The starting design is a 72-residue, three-helix minibinder that rests its second helix against a nuclear transport factor 2 family protein from Dyella.

Target: MKLRTLVLATALMGCLANACYAAEQDAHVMEPVHRFFDALGRQDRNDMLAVVAPAIDITSVQKNALHRLSIEKLADAIAAHRGGAIAEHIDDPVVHVDHDLAVVWAPYKFTIDGRVDHCGTDVLTLGKIKGRWLIIGISDNERKEPCQ

Starting binder: GRRIKTMRELEELVRELAKEAGYDVNEKNVIVIVAEIVKGIDSISDIDALDIEDIEGLKREIDRIYKKYFEQ

Co-folded model of the target and the binder:
Amino acid sequence: MKLRTLVLATALMGCLANACYAAEQDAHVMEPVHRFFDALGRQDRNDMLAVVAPAIDITSVQKNALHRLSIEKLADAIAAHRGGAIAEHIDDPVVHVDHDLAVVWAPYKFTIDGRVDHCGTDVLTLGKIKGRWLIIGISDNERKEPCQ
Amino acid sequence: GRRIKTMRELEELVRELAKEAGYDVNEKNVIVIVAEIVKGIDSISDIDALDIEDIEGLKREIDRIYKKYFEQ
């Protein structure tokens, strides 16, 4: 009993330490993702771009077409918008991390004045560059309600 | 001509015209299209009113911008 109990306790402690490390890594990856969408809702061009690598595009899959839009163009358009309060809300993101590379699968709702305009999934890729996680790629799609 | 007093009214007109052209647009698309249209106007920051006299010209600009960014 003492040896089997000790082995089980040691294995459990090892599993808890790994889970804490993984959760911490996920949170570090999610920090720039949260900052990006918060900045979008505030229509703050500079804060949106502060967490993004330079010169990336958003590639969207939209009914029978691929759309490409530079992140700078999107940020400029968001900053110029005056037609009502906008927000992109992400729900239950899935994060995978391999050292200095990460991917985030982020279901979203886009709202105007609190009403859902459309939904979809954002797929964000991130790279750790000089100790900082930056968004290095974005792909998405869109659909109408229901969002799930 | 259409007399447009606000950016919201311009967004609604652009949305209306894009849908008439058969484009399936969401609000993010409309925001980008409007931003591109107003870049072509020299003095956009002081719009008390925008008099849109060339609706067919506006439709052509919406078509050009949509195809540039949203059709591939």

That helix meets the target's helix around A77 and its strands around L69 and F110. The binder's first helix reaches the target's H81 loop, and its third lies by target H67. Every structure and binding outcome here is computed, not measured. Each trial mutates the template, the best binder so far.

Binder E11 hydrogen-bonds to target H81, E27 lies by target I112 and D117, and Y69 covers target L69 and K73. What follows from E to L at position 11, E to K at 27 and Y to L at 69?

Prediction: Predicted binding is weaker. No reliable pose emerges to show why, although lysine might seem suited to target D117.

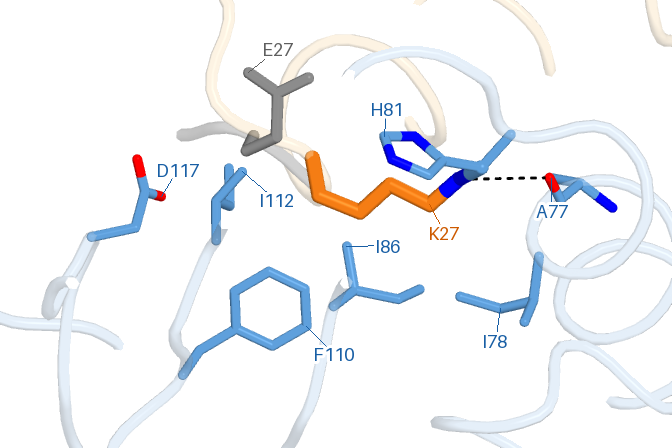
E to K at position 27, old side chain gray and new orange, with target F110, I112 and D117 in blue. These views use one predicted model apiece and draw its polar contacts as dashes; some don't hold up in repeat predictions, and the text doesn't count them.

Binder F70 rests on target H67. What if F to L at position 70 joins E to L at both 11 and 27?

Prediction: The calculation disfavors this set. The binder's placement is uncertain, so contacts offer no explanation.

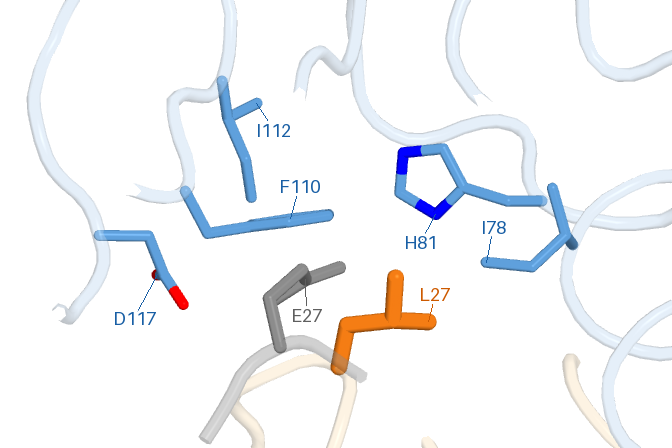
E to L at position 27, near target F110, I112 and D117.

Binder D24 has a backbone hydrogen bond with target Q62, I31 touches target A77 and H81, and V32 meets target L69. How do D to W at position 24, I to H at 31 and V to I at 32 fare?

Prediction: Predicted affinity decreases, with no dependable structure to reveal the cause.

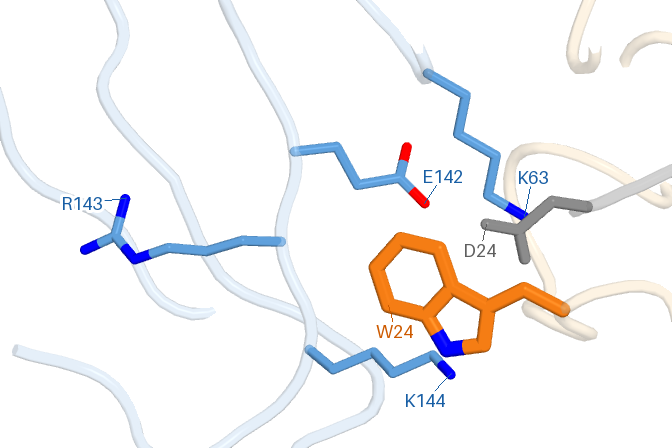
D to W at position 24, near target K63, E142 and K144.

Binder M7 touches target R82, while E11 and I31 share target H81. What about M to Y at position 7, E to Y at 11 and I to M at 31?

Prediction: The modelled interface improves, and this becomes the template. The pose shifts and all three new residues contact target H81, with Y7 hydrogen-bonding to it and M31 also reaching target I78. Together they may enclose the histidine better.

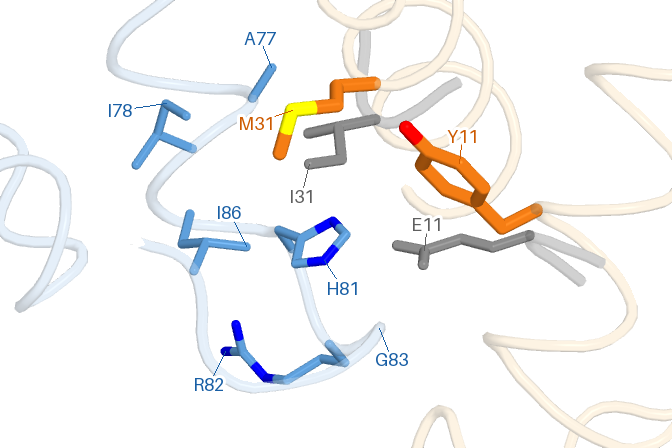
I to M at position 31 and E to Y at 11, near target I78 and H81.

Binder V32 now touches target L69 and K73, K39 sits near that same lysine, and Q72 grazes target L66 and R68. What comes of V to N at position 32, K to R at 39 and Q to K at 72?

Prediction: Predicted binding is much weaker, and the pose is unresolved. Polar asparagine may suit target L69 poorly, but its effect is not isolated.

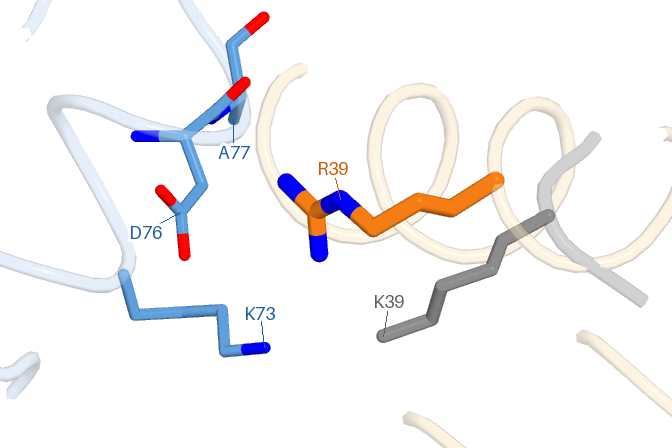
K to R at position 39, overlaid on the template's pose, near target K73 and D76.

Binder N26 touches target E142, N29 brushes target H67, and Q72 skims target L66 and R68. How about N to T at position 26, N to Y at 29 and Q to F at 72?

Prediction: The combination is predicted to be harmful. T26 hydrogen-bonds to target E142 and both rings meet target H67, but lost contacts with target Q62 and I78 may outweigh these gains.

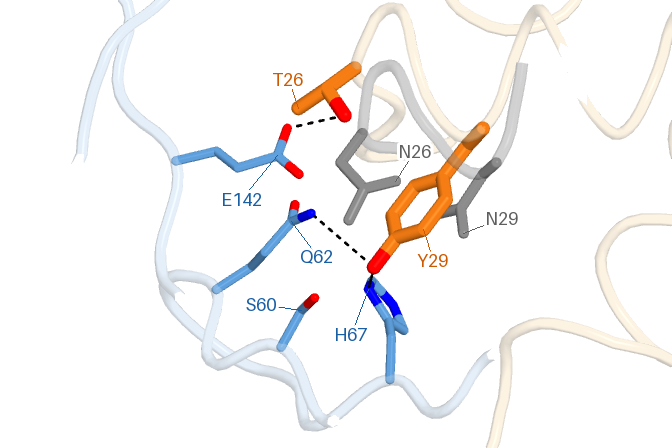
N to T at position 26 and N to Y at 29, near target H67 and E142.

Binder R8 and K28 form salt bridges with target D113 and D140 respectively, and D24 hydrogen-bonds to target Q62. What happens with R to M at position 8, D to S at 24 and K to R at 28?

Prediction: The modelled interface deteriorates. R28 keeps its bridge, but M8 cannot form one and S24 hardly reaches the target, so lost polar contacts are a plausible cause.

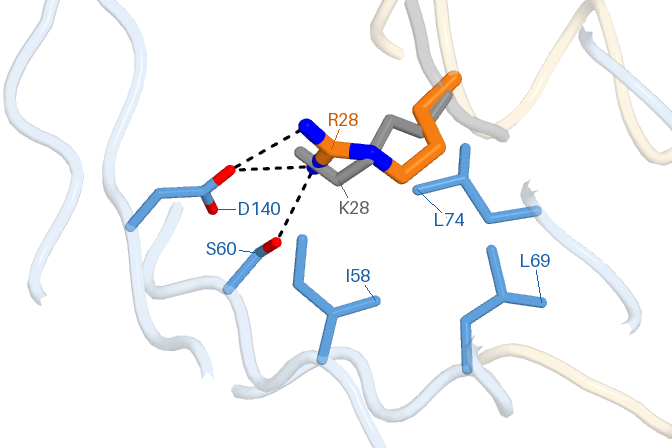
K to R at position 28, near target L74 and D140.

Binder V25 grazes target Q62, E27 lies near acidic target D117 and E142, and V32 touches target L69 and K73. Do V to T at position 25, E to Y at 27 and V to L at 32 help or hurt?

Prediction: Predicted affinity is about unchanged, and the template stays. Y27 hydrogen-bonds to target H81 and meets target F110 and I112, but binder M31 loses target H81 and L32 misses target K73. These effects may cancel.

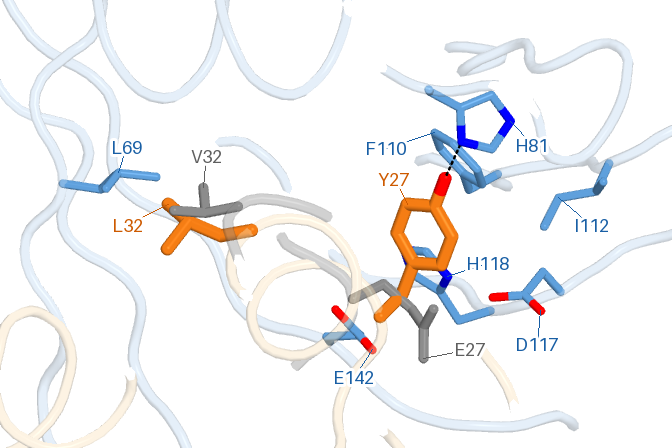
E to Y at position 27 and V to L at 32, near target L69, H81 and F110.

Binder Y7 and M31 both touch target H81, while K68 has no lasting contact. What about Y to M at position 7, M to I at 31 and K to E at 68?

Prediction: Predicted binding is weaker. In a different pose, M7 meets target D76, I31 retains target H81 and E68 reaches target H67. Y7 may have helped anchor the first helix.

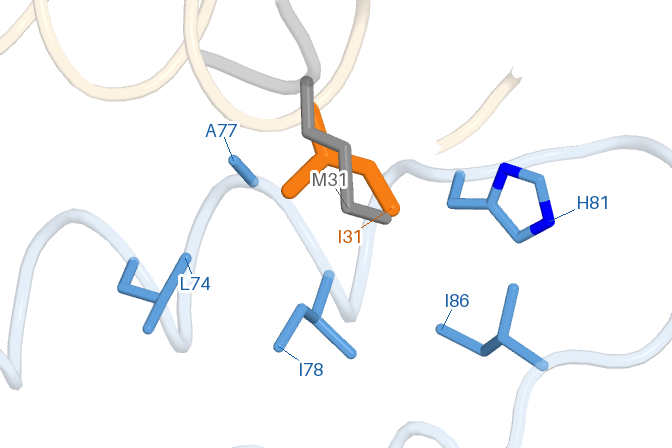
M to I at position 31, near target A77, I78 and H81.

Binder E27 still neighbors target D117 and E142, A35 touches target A77, and E56 has no stable partner on the target. What do E to A at position 27, A to F at 35 and E to D at 56 bring?

Prediction: Predicted affinity increases greatly, and all three enter the template. A27 nestles against target F110 and I112, with a backbone hydrogen bond to target D117, while F35 spreads across target K73, D76, A77 and A80. A close fit without charge repulsion and broader packing probably both contribute.

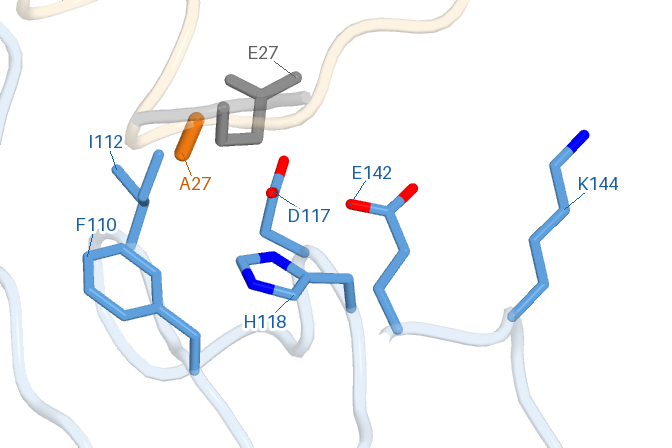
E to A at position 27, near target F110, I112 and D117.

Binder D24 now pairs with target K63, N26 contacts target H118 and E142, and A27 sits against target F110. How do D to E at position 24, N to Q at 26 and A to H at 27 fare?

Prediction: They are disfavored by the calculation. E24 lacks the salt bridge, Q26 hydrogen-bonds to target S60, and H27 trades target F110 and I112 for H118 and E142. Longer side chains may unseat this segment.

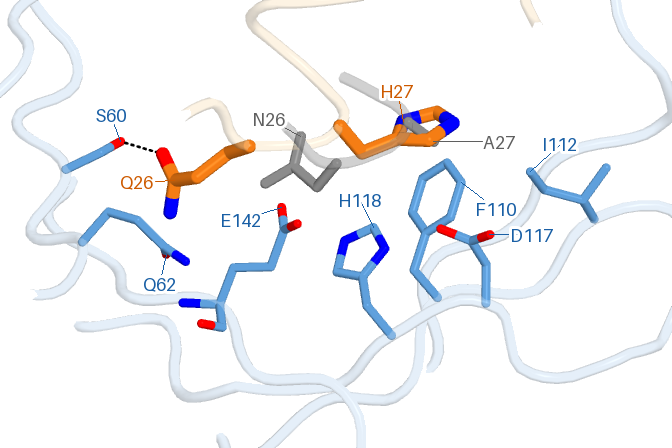
A to H at position 27 and N to Q at 26, near target S60, D117 and E142.

Binder Y7 hydrogen-bonds to target H81, whereas L13 and D56 make no consistent target contact. What follows from Y to M at position 7, L to Y at 13 and D to E at 56?

Prediction: Predicted binding is far weaker, with no trustworthy pose. Losing Y7 may matter, or bulky Y13 may disturb the binder's fold.

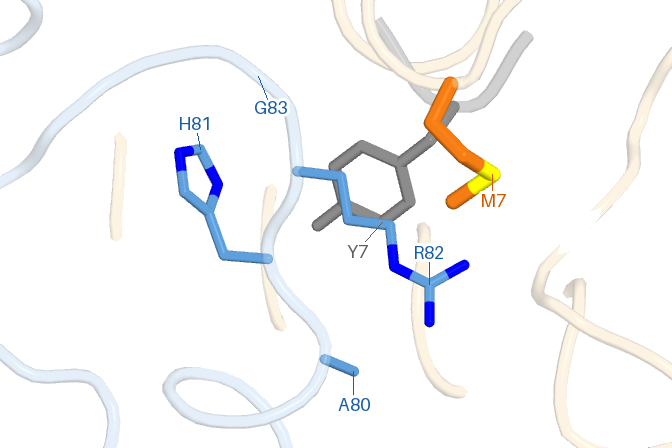
Y to M at position 7, near target H81 and R82.

Binder D24 pairs with target K63, N29 brushes target Q62, and F35 covers the target helix. What about D to Y at position 24, N to D at 29 and F to Y at 35?

Prediction: The set is predicted to be harmless but offers no clear gain, so the template stays. Y24 touches target K63, D29 hydrogen-bonds to target H67, and Y35 keeps phenylalanine's partners, suggesting that either ring fits.

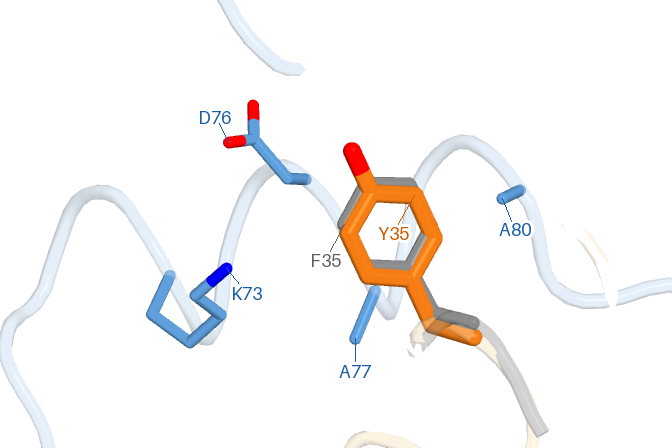
F to Y at position 35, near target K73, D76, A77 and A80.

Binder Y11 touches target H81, N26 hydrogen-bonds to target E142, and V32 meets target L69. What results from Y to F at position 11, N to V at 26 and V to M at 32?

Prediction: The modelled interface deteriorates. F11 adds target I112 and M32 adds target K73, but V26 loses the hydrogen bond and binder K28 loses a salt bridge to target E88. The extra packing apparently fails to compensate.

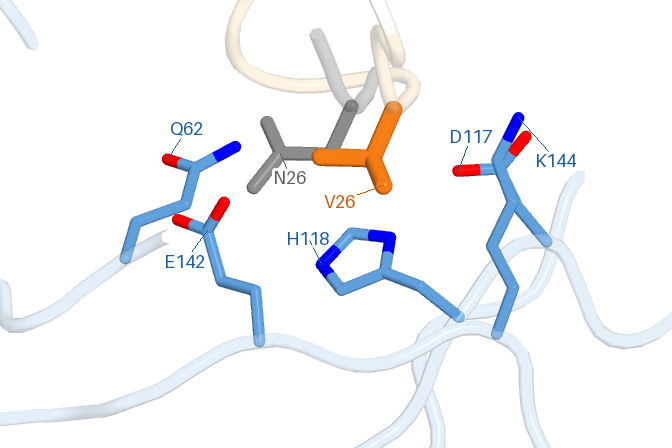
N to V at position 26, near target H118, E142 and K144.

Binder R15 forms a salt bridge with target D117, A27 has a backbone hydrogen bond to it, and D48 lacks steady target contact. How about R to M at position 15, A to L at 27 and D to T at 48?

Prediction: Predicted affinity decreases sharply. M15 makes no lasting contact, and L27 rests on target F110 and H118. Losing both links to target D117 is a likely reason.

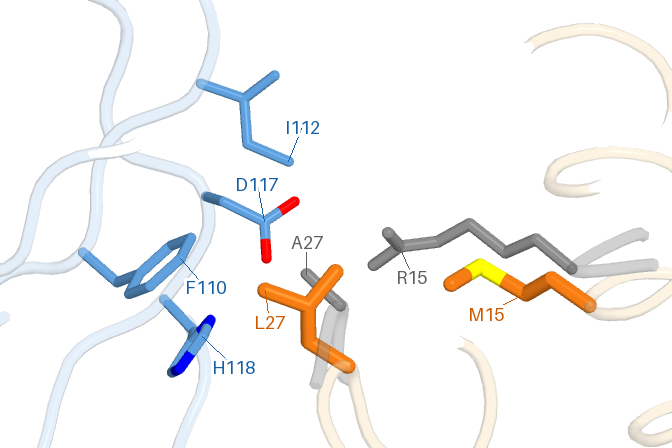
A to L at position 27 and R to M at 15, near target F110, D117 and H118.

Binder N29 only grazes target Q62, and L50 and I52 have no regular target contacts. What happens with N to H at position 29, L to E at 50 and I to P at 52?

Prediction: The mutations are predicted to be helpful and join the template. H29 hydrogen-bonds to target E142, and binder V25 gains a backbone hydrogen bond with target K144. These bonds may explain the gain, though E50 and P52 could act through the binder's shape.

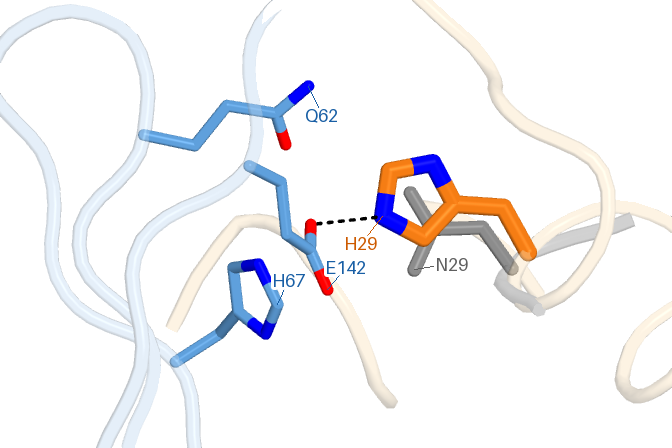
N to H at position 29, near target Q62, H67 and E142.

This template is the best design overall, with a confidently modelled interface and much stronger predicted binding than the start.

Final binder: GRRIKTYRELYELVRELAKEAGYDVNAKHVMVIVFEIVKGIDSISDIDAEDPEDIDGLKREIDRIYKKYFEQ

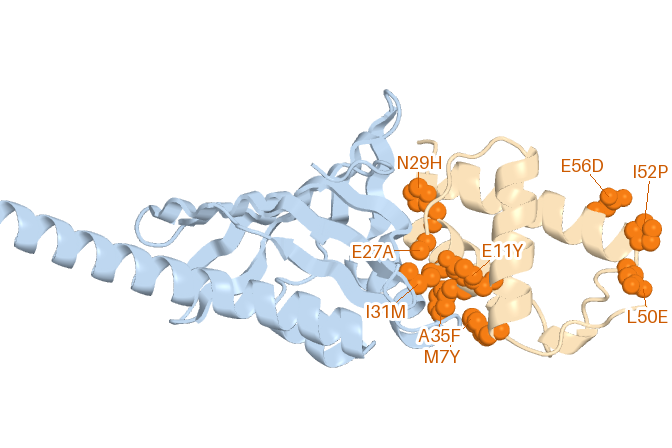
The final complex, target pale blue and binder pale orange, with side chains that differ from the start as orange spheres.

For this target, the predictions favor tyrosines at binder positions 7 and 11 and methionine at 31 around the target's H81 loop, and an aromatic ring at 35 across its helix. They favor small, uncharged alanine at 27 against target F110 and I112, with hydrophobic V32 and Y69 retained over target L69.

Around this packing, the favored binder pairs R8, R15, D24, K28 and E36 with target D113, D117, K63, E88 and K73 respectively, while polar N26 and H29 hydrogen-bond to target E142. Because mutations come in groups, each preference is an inference. The calculations suggest avoiding leucine or histidine at 27, methionine at 7, asparagine at 32, and extra bulk gained at the cost of existing salt bridges and hydrogen bonds.